Substitutions in a minibinder against Ogataea HRI1

The target was the protein HRI1 from the yeast Ogataea, in a sequence that may represent a single domain. Its binding site was a patch of beta strands bordered by loops, with both hydrophobic and charged side chains. The binder was a 75-residue miniprotein that met this patch mainly through two helices and the loop joining them.

Target sequence: MSISARLSIAWESSPKPDEKTSTMVLSTPSERFVDVRPLLTPRGDFPFEWAFAGSARLLAPDGSQIEFSHDFFDSEYIRRWCECRKLELAGQTVQYPLKSDIPKDIGHFETLQDGTRRETGAMHNAASGKVEQYEERWVTLDPWKTTPQHKVQAGSTVAAESRLFDVKNGGEGRFVRVGNWAQGVFWNKDNLDTPISVLRVFFDGHWNPVLQHGDCSMFPVGENPAVGATISRGPVTWEVLE

Starting binder sequence: MTREEKEKRLDELAERVEKLKKAIRAILKETGGSSPADLEKLKELNSQLMDVEDEYNLKARKWFGPNSKYQRFRR

Backbone model:
Amino acid sequence: MSISARLSIAWESSPKPDEKTSTMVLSTPSERFVDVRPLLTPRGDFPFEWAFAGSARLLAPDGSQIEFSHDFFDSEYIRRWCECRKLELAGQTVQYPLKSDIPKDIGHFETLQDGTRRETGAMHNAASGKVEQYEERWVTLDPWKTTPQHKVQAGSTVAAESRLFDVKNGGEGRFVRVGNWAQGVFWNKDNLDTPISVLRVFFDGHWNPVLQHGDCSMFPVGENPAVGATISRGPVTWEVLE
Amino acid sequence: MTREEKEKRLDELAERVEKLKKAIRAILKETGGSSPADLEKLKELNSQLMDVEDEYNLKARKWFGPNSKYQRFRR
Repeated sequence: MSISARLSIAWESSPKPDEKTSTMVLSTPSERFVDVRPLLTPRGDFPFEWAFAGSARLLAPDGSQIEFSHDFFDSEYIRRWCECRKLELAGQTVQYPLKSDIPKDIGHFETLQDGTRRETGAMHNAASGKVEQYEERWVTLDPWKTTPQHKVQAGSTVAAESRLFDVKNGGEGRFVRVGNWAQGVFWNKDNLDTPISVLRVFFDGHWNPVLQHGDCSMFPVGENPAVGATISRGPVTWEVLE
Repeated sequence: MTREEKEKRLDELAERVEKLKKAIRAILKETGGSSPADLEKLKELNSQLMDVEDEYNLKARKWFGPNSKYQRFRR
């Protein structure tokens, strides 16, 4: 399990490192992750570089090479799907995006002398319209250490997934808590204008919202459920996986 | 500038790099960087570190060439 925050990104086409987001990734012991990249200067109806969830797989035993699968939840896919749905409801013939077209990402990692991690790889850069080499800098946070002013919730790792059996008109999401941090993403397929909910909360004695986008009332904040339990929040049911 | 003055300037920049690395390590060791305030400080320190490394690399390349022993912080 881990909490990672991105400190910077640089591209071949823009080699000066910069950070325009508050990117944070929460990962469970079984390598389920929620990766949320809100813009520091919010703009538009979805003020994120990206918000996604999926699974990580070690390709090398030392952790120097990791594969990320994010077809489970990907805000870019969801927003394109919703645009197609709007056009179809307006009478146009459309071709929906496919989850099978969502690429897996491979990152190469090196721990640096300052204790931060360097990630390198290649992926599509929306600013250039090309697949480019990139370099990211990450810090791994200790979920159990805190400032002197509050206590870490010991042994508190929760992963819950919401699923509806009616895929066409349902919703799905993931909520992950690791120590003092939690993040959630949820897709409401009936809400084409604001389909994605995103939550980030931090515990300092109370759970405080750091980031809220869309309707966040369904996220099971503050619960300490057993594995295999279900949690209902209005019309949304969560299954606790970890 | 003499060779000795150029080398002294690079040493000063390298000392700043090491101080910034130590500051990042200290936050990670003490608190794990797990609060919003500590995370913002880590971001600030990282930005400063990368700027100083870039200055070092630019001056090292300009003064001693791209293949010298002074190319310490290339990415």

All structures and binding effects here were computed from models, and none was measured. Each variant was compared with the parent sequence, meaning the best design up to that point.

1. Put simply, L28I was predicted to make the binder stick more tightly. In the binder's first helix, Leu28 had rested against target Val139, and isoleucine kept that contact while also reaching target Gly115. Its branch near the backbone probably suited this shallow surface. Binder Asn46 also gained a hydrogen bond to target Ser8, and binder Met50 met target Arg137. L28I was carried forward.

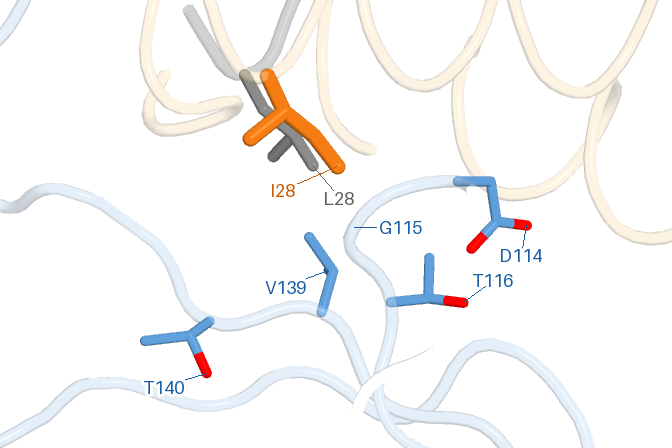
L28I near target Gly115 and Val139, with the old side chain gray, the new one orange and target residues blue. In every panel, a dashed line is a polar contact in that particular model; the text follows the consensus of the predictions, so the two can differ.

2. The S34A/R75F form of the binder was predicted to grip less tightly. In the connecting loop, Ala34 kept a backbone hydrogen bond to target Trp181 but lost the one serine had made to the backbone of target Lys145. At the binder's tail, Arg75 had lain against target Pro17, whereas phenylalanine only grazed target Pro15, Arg118 and Glu135. Either change could have been responsible, and neither was kept.

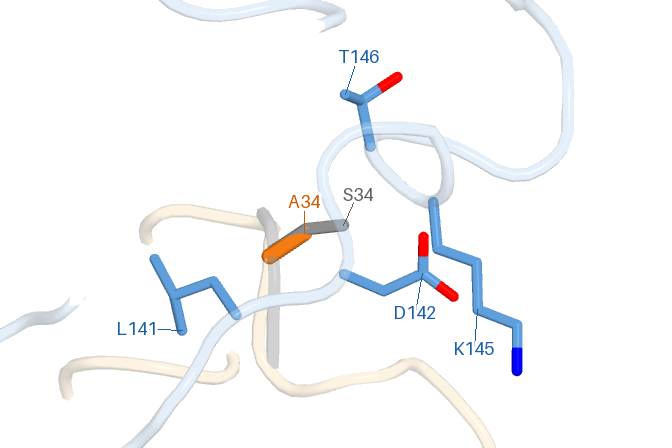
S34A near target Asp142, Lys145 and Thr146.

3. With N46K in place, predicted binding was far worse. Asn46, in the binder's second helix, had touched target Leu7 and hydrogen-bonded to target Ser8. The lysine variant could not be placed reliably, so its contacts were unknown. A long, positively charged side chain may have been a poor match so near target Arg137. The parent kept Asn46.

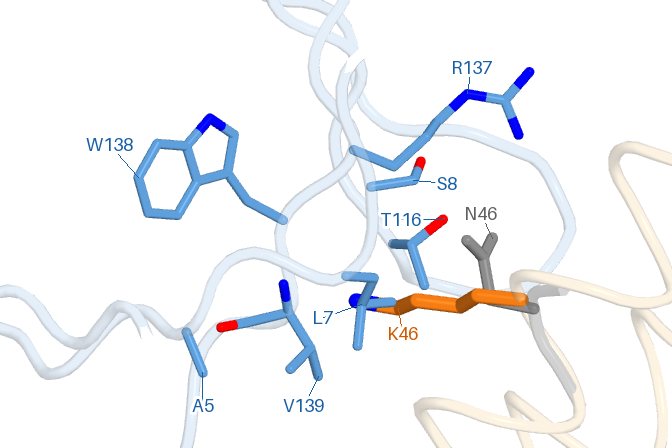
N46K laid onto the parent's pose, near target Leu7, Ser8 and Arg137.

4. I24P, when placed in the parent sequence, shifted predicted binding sharply for the worse. Binder Ile24 had leaned against target Asp114, and with proline no dependable binding arrangement emerged. Proline lacks the backbone hydrogen that a helix needs, so it probably distorted the first helix. It was discarded.

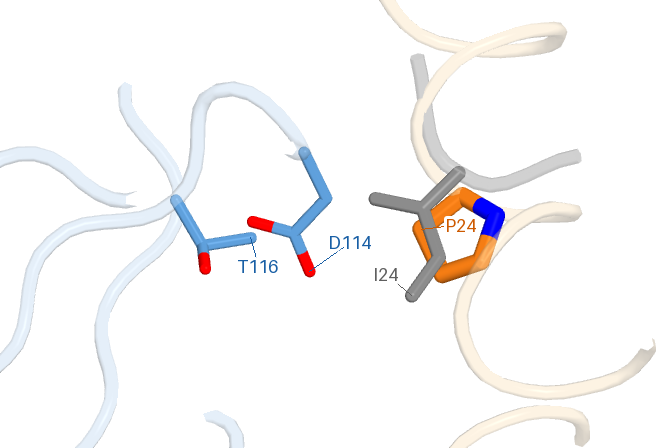
I24P near target Asp114 and Thr116.

5. With L39H, the binder appeared in the model to bind much less tightly. Leu39, in the binder's second helix, had only brushed target Ala5, Met24 and Val139, yet replacing it left the binder's placement uncertain. Those neighbors are all nonpolar and would likely offer a histidine ring few hydrogen-bond partners. Leucine stayed.

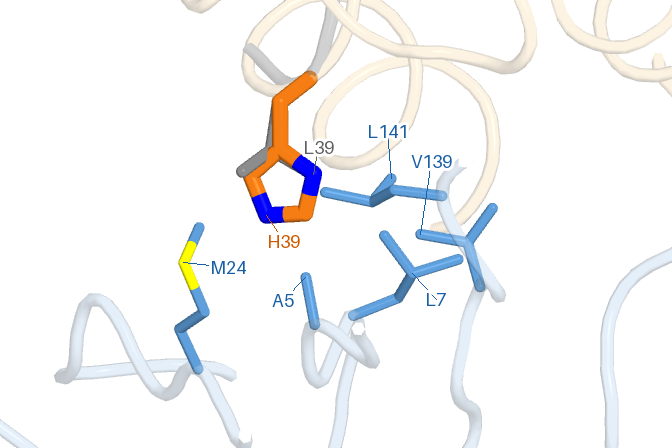
L39H laid onto the parent's pose, near target Ala5, Met24 and Val139.

6. In the I28V variant, the predicted interaction was weakened. Binder Ile28 had sat against target Gly115 and Val139, but valine only skimmed target Val139 and Thr140. Binder Met50 also lost touch with target Arg137. Valine branches like isoleucine but is one carbon shorter, suggesting that reach mattered as well as shape. Ile28 remained.

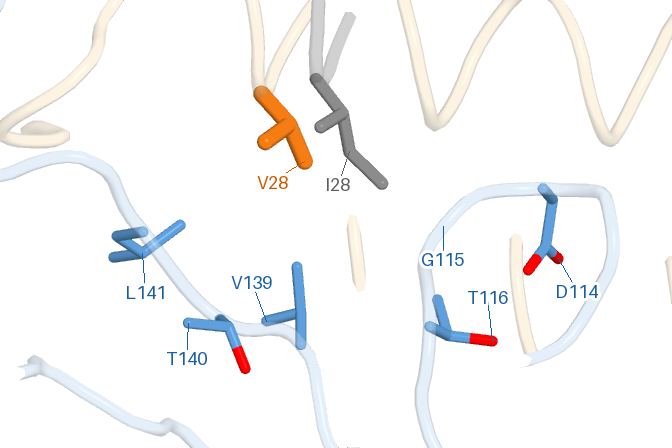
I28V near target Gly115, Val139 and Thr140.

7. Put simply, S35T made the modelled binder stick more tightly. Ser35, in the binder's loop, had lightly touched target Phe202, while threonine had no consistent target contact. Binder Lys43 did gain a contact with target Glu19. The local contacts did not explain the gain, though threonine may have steadied the start of the second helix. S35T joined the parent sequence.

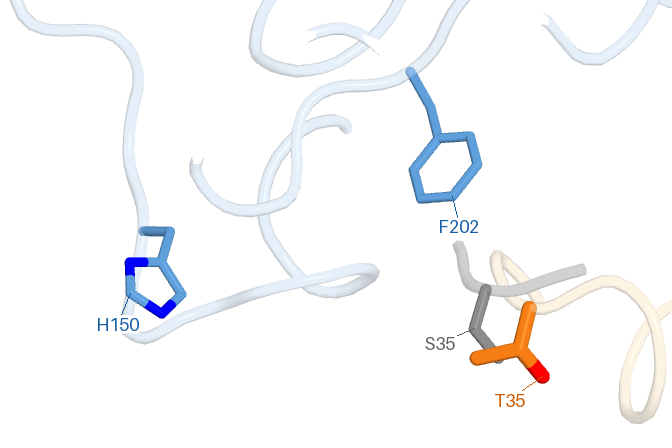
S35T near target His150 and Phe202.

8. The T31S form was predicted to grip about as tightly as its parent. At the end of the binder's first helix, both threonine and serine just grazed target Lys145. Binder Glu30 gained a backbone hydrogen bond to that lysine, while binder Ser34 lost a hydrogen bond to the backbone of target Thr146. The exchange may have evened out, and the parent was unchanged.

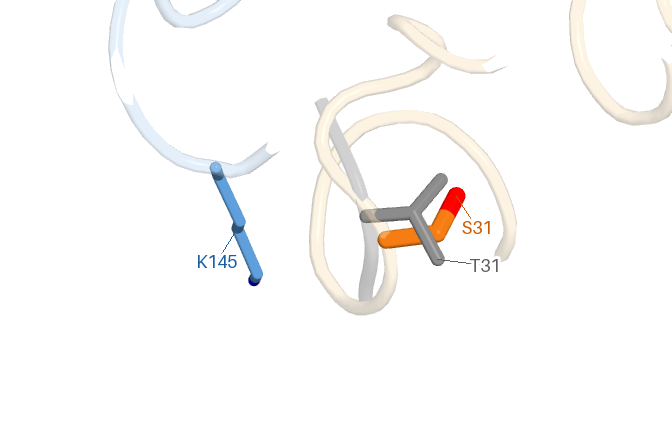
T31S beside target Lys145.

9. With K21L/I28R in place, the binder was expected to bind worse. In the first helix, Lys21 had hydrogen-bonded to target Gln113 and touched target Asp114, whereas leucine found no lasting partner. The binder adopted a different pose, with Arg28 against target Leu7 and Glu19 and hydrogen-bonded to the backbone of target Glu19 and Thr21. Losing a positive charge near an aspartate and adding one at a hydrophobic contact could each have hurt. The pair was dropped.

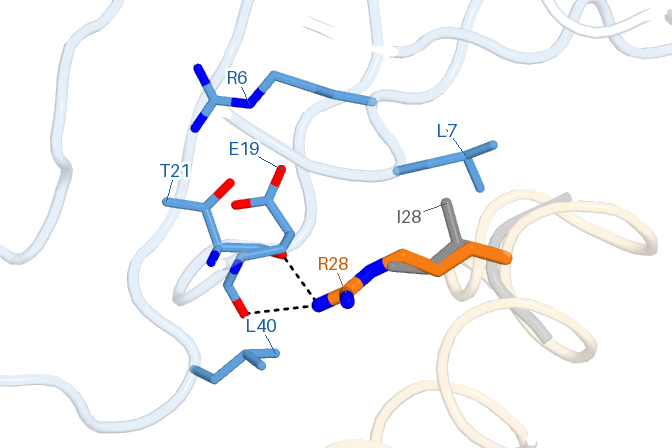
I28R near target Leu7, Glu19 and Thr21, with the old binder laid onto the new pose.

10. N46H, when placed in the parent sequence, shifted predicted binding favorably. Like asparagine in this parent, binder His46 touched target Leu7 and Arg137 and hydrogen-bonded to target Ser8. Its usually neutral ring may have offered more packing surface without lysine's charge. Elsewhere, binder Ser34 and Pro36 engaged target Trp181, and binder Thr35 met target Phe202. Binder Lys21, Ser34 and Lys43 lost their links to target Gln113, Thr146 and Leu7, respectively. N46H was retained.

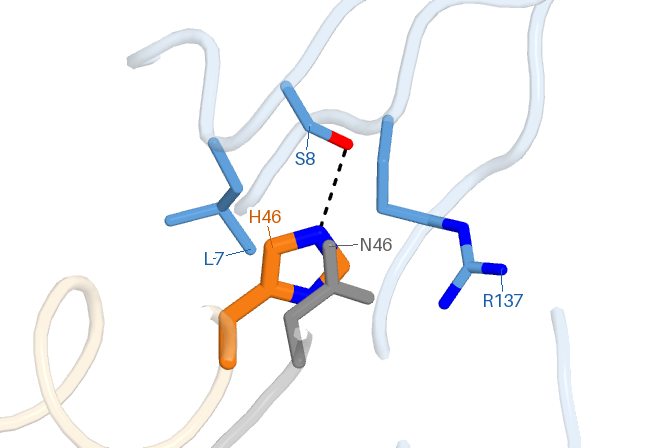
N46H near target Leu7, Ser8 and Arg137.

11. With L49N, the modelled binder appeared to bind about as tightly as before. Leu49, in the binder's second helix, had been in marginal contact with target Asp114, and asparagine made no regular contact. The position seemed to contribute little to the interface, and the parent kept leucine.

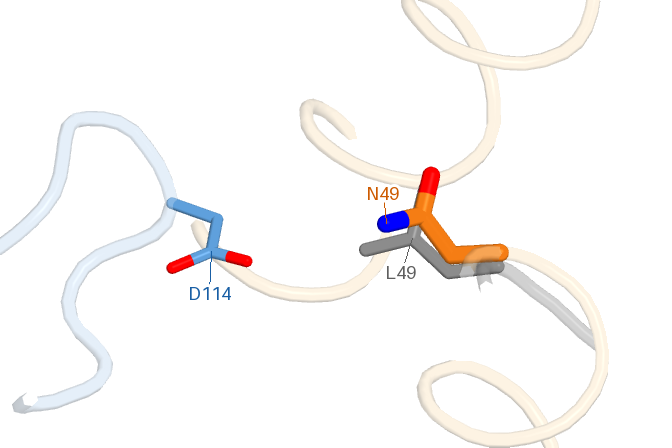
L49N near target Asp114.

12. In the E30Q/K43V variant, the predicted interaction was greatly weakened. Gln30, in the binder's first helix, brushed target Lys145 just as glutamate had. In the second helix, Val43 kept lysine's faint contacts with target Arg6 and Leu7 but not Ser22. Binder Ile24 also lost contact with target Asp114. These small changes did not account for so large a drop, although lost charges or valine's poor fit in helices might have contributed. Neither substitution was kept.

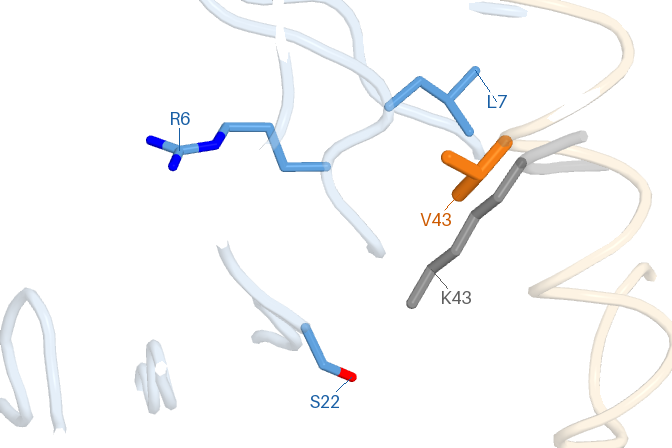
K43V near target Arg6, Leu7 and Ser22.

13. Put simply, G32K was predicted to make the binder stick less tightly. Gly32, in the binder's loop, had formed a backbone-to-backbone hydrogen bond with target Asp142, while lysine held no stable contact. Binder Lys29 lost its backbone hydrogen bond to target Lys145, and binder Leu39 lost contact with target Leu141. The turn may have needed a backbone shape that comes most easily to glycine, which stayed.

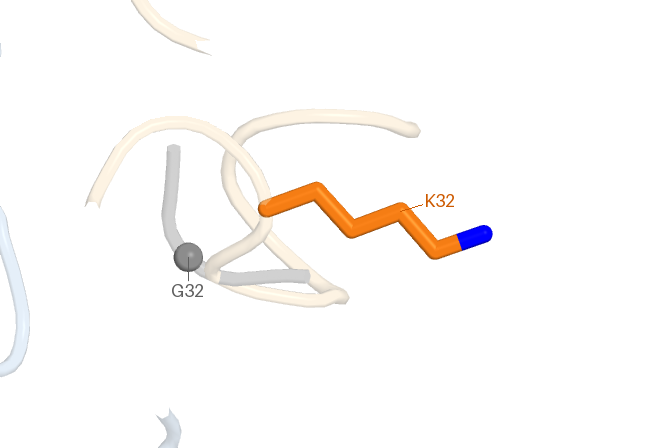
G32K, with the old binder laid onto the new pose and no target residue close enough to be drawn.

14. The G32M form was predicted to grip less tightly. Binder Met32 lay against target Asp142 and Lys145, but glycine's backbone hydrogen bond was gone, as was the contact between binder Leu39 and target Leu141. Since charged and nonpolar side chains both fared worse, backbone geometry seemed the likelier cause. Gly32 was again retained.

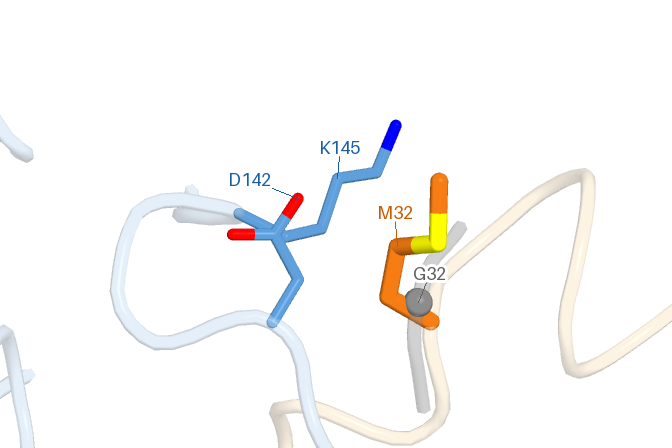
G32M near target Asp142 and Lys145.

15. With T31S/S34D in place, the binder was expected to bind better. Binder Ser31 grazed target Thr147 instead of Lys145. In the loop, Asp34 kept the backbone hydrogen bond to target Trp181 but gave up serine's bond to the backbone of target Lys145. Binder Lys29, Gly32 and Leu39 also lost their links to target Lys145, Asp142 and Leu141, respectively, so the contacts did not explain the improvement. T31S had been neutral in an earlier parent, which hinted at a role for aspartate, but S34D was never tried alone. Both were kept.

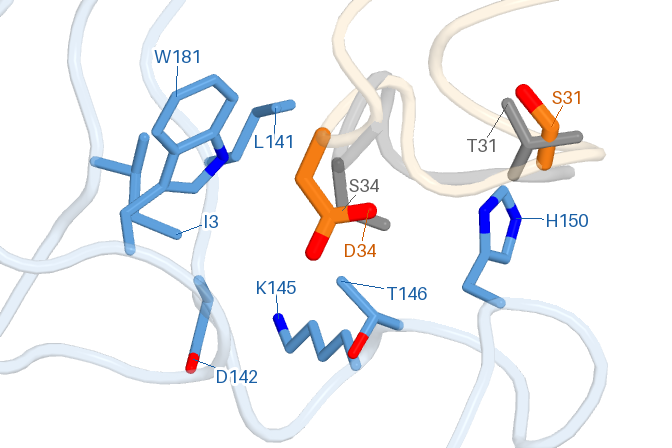
T31S/S34D near target Lys145, Thr146, His150 and Trp181.

The best design overall carried L28I/T31S/S34D/S35T/N46H. It was predicted to bind far better than the starting binder, and its interface was modelled with confidence.

Final binder sequence: MTREEKEKRLDELAERVEKLKKAIRAIIKESGGDTPADLEKLKELHSQLMDVEDEYNLKARKWFGPNSKYQRFRR

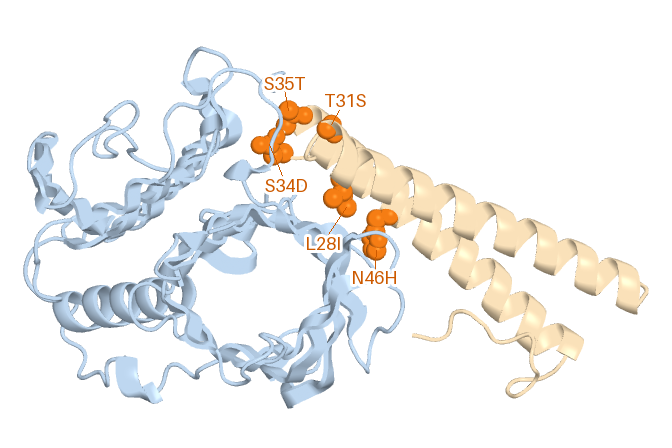
The final complex, with the target pale blue, the binder pale orange and the side chains that differ from the start as orange spheres.

For this target, the predictions favored hydrophobic side chains over the strands: binder Ile28 against target Gly115 and Val139, binder Leu39 against target Ala5 and Trp181, and binder Leu42 against target Val139. At binder position 46, they favored a neutral polar side chain, with histidine the best tried, that could hydrogen-bond to target Ser8 beside Leu7 and Arg137. In and around the loop, they favored Gly32, Thr35 and the Ser31/Asp34 pair, with binder Asp34 and Pro36 engaging target Trp181, and binder Thr35 and Pro36 meeting target Phe202. Binder Lys21, Ile24 and Arg25 flanked target Asp114, and binder Met50 and Arg75 covered target Pro17, though most of these were not tested individually.

The predictions disfavored proline at binder position 24, a shorter side chain at 28, long side chains at 32, histidine at 39 and lysine at 46. They also disfavored S34A/R75F, K21L/I28R and especially E30Q/K43V, but only as pairs.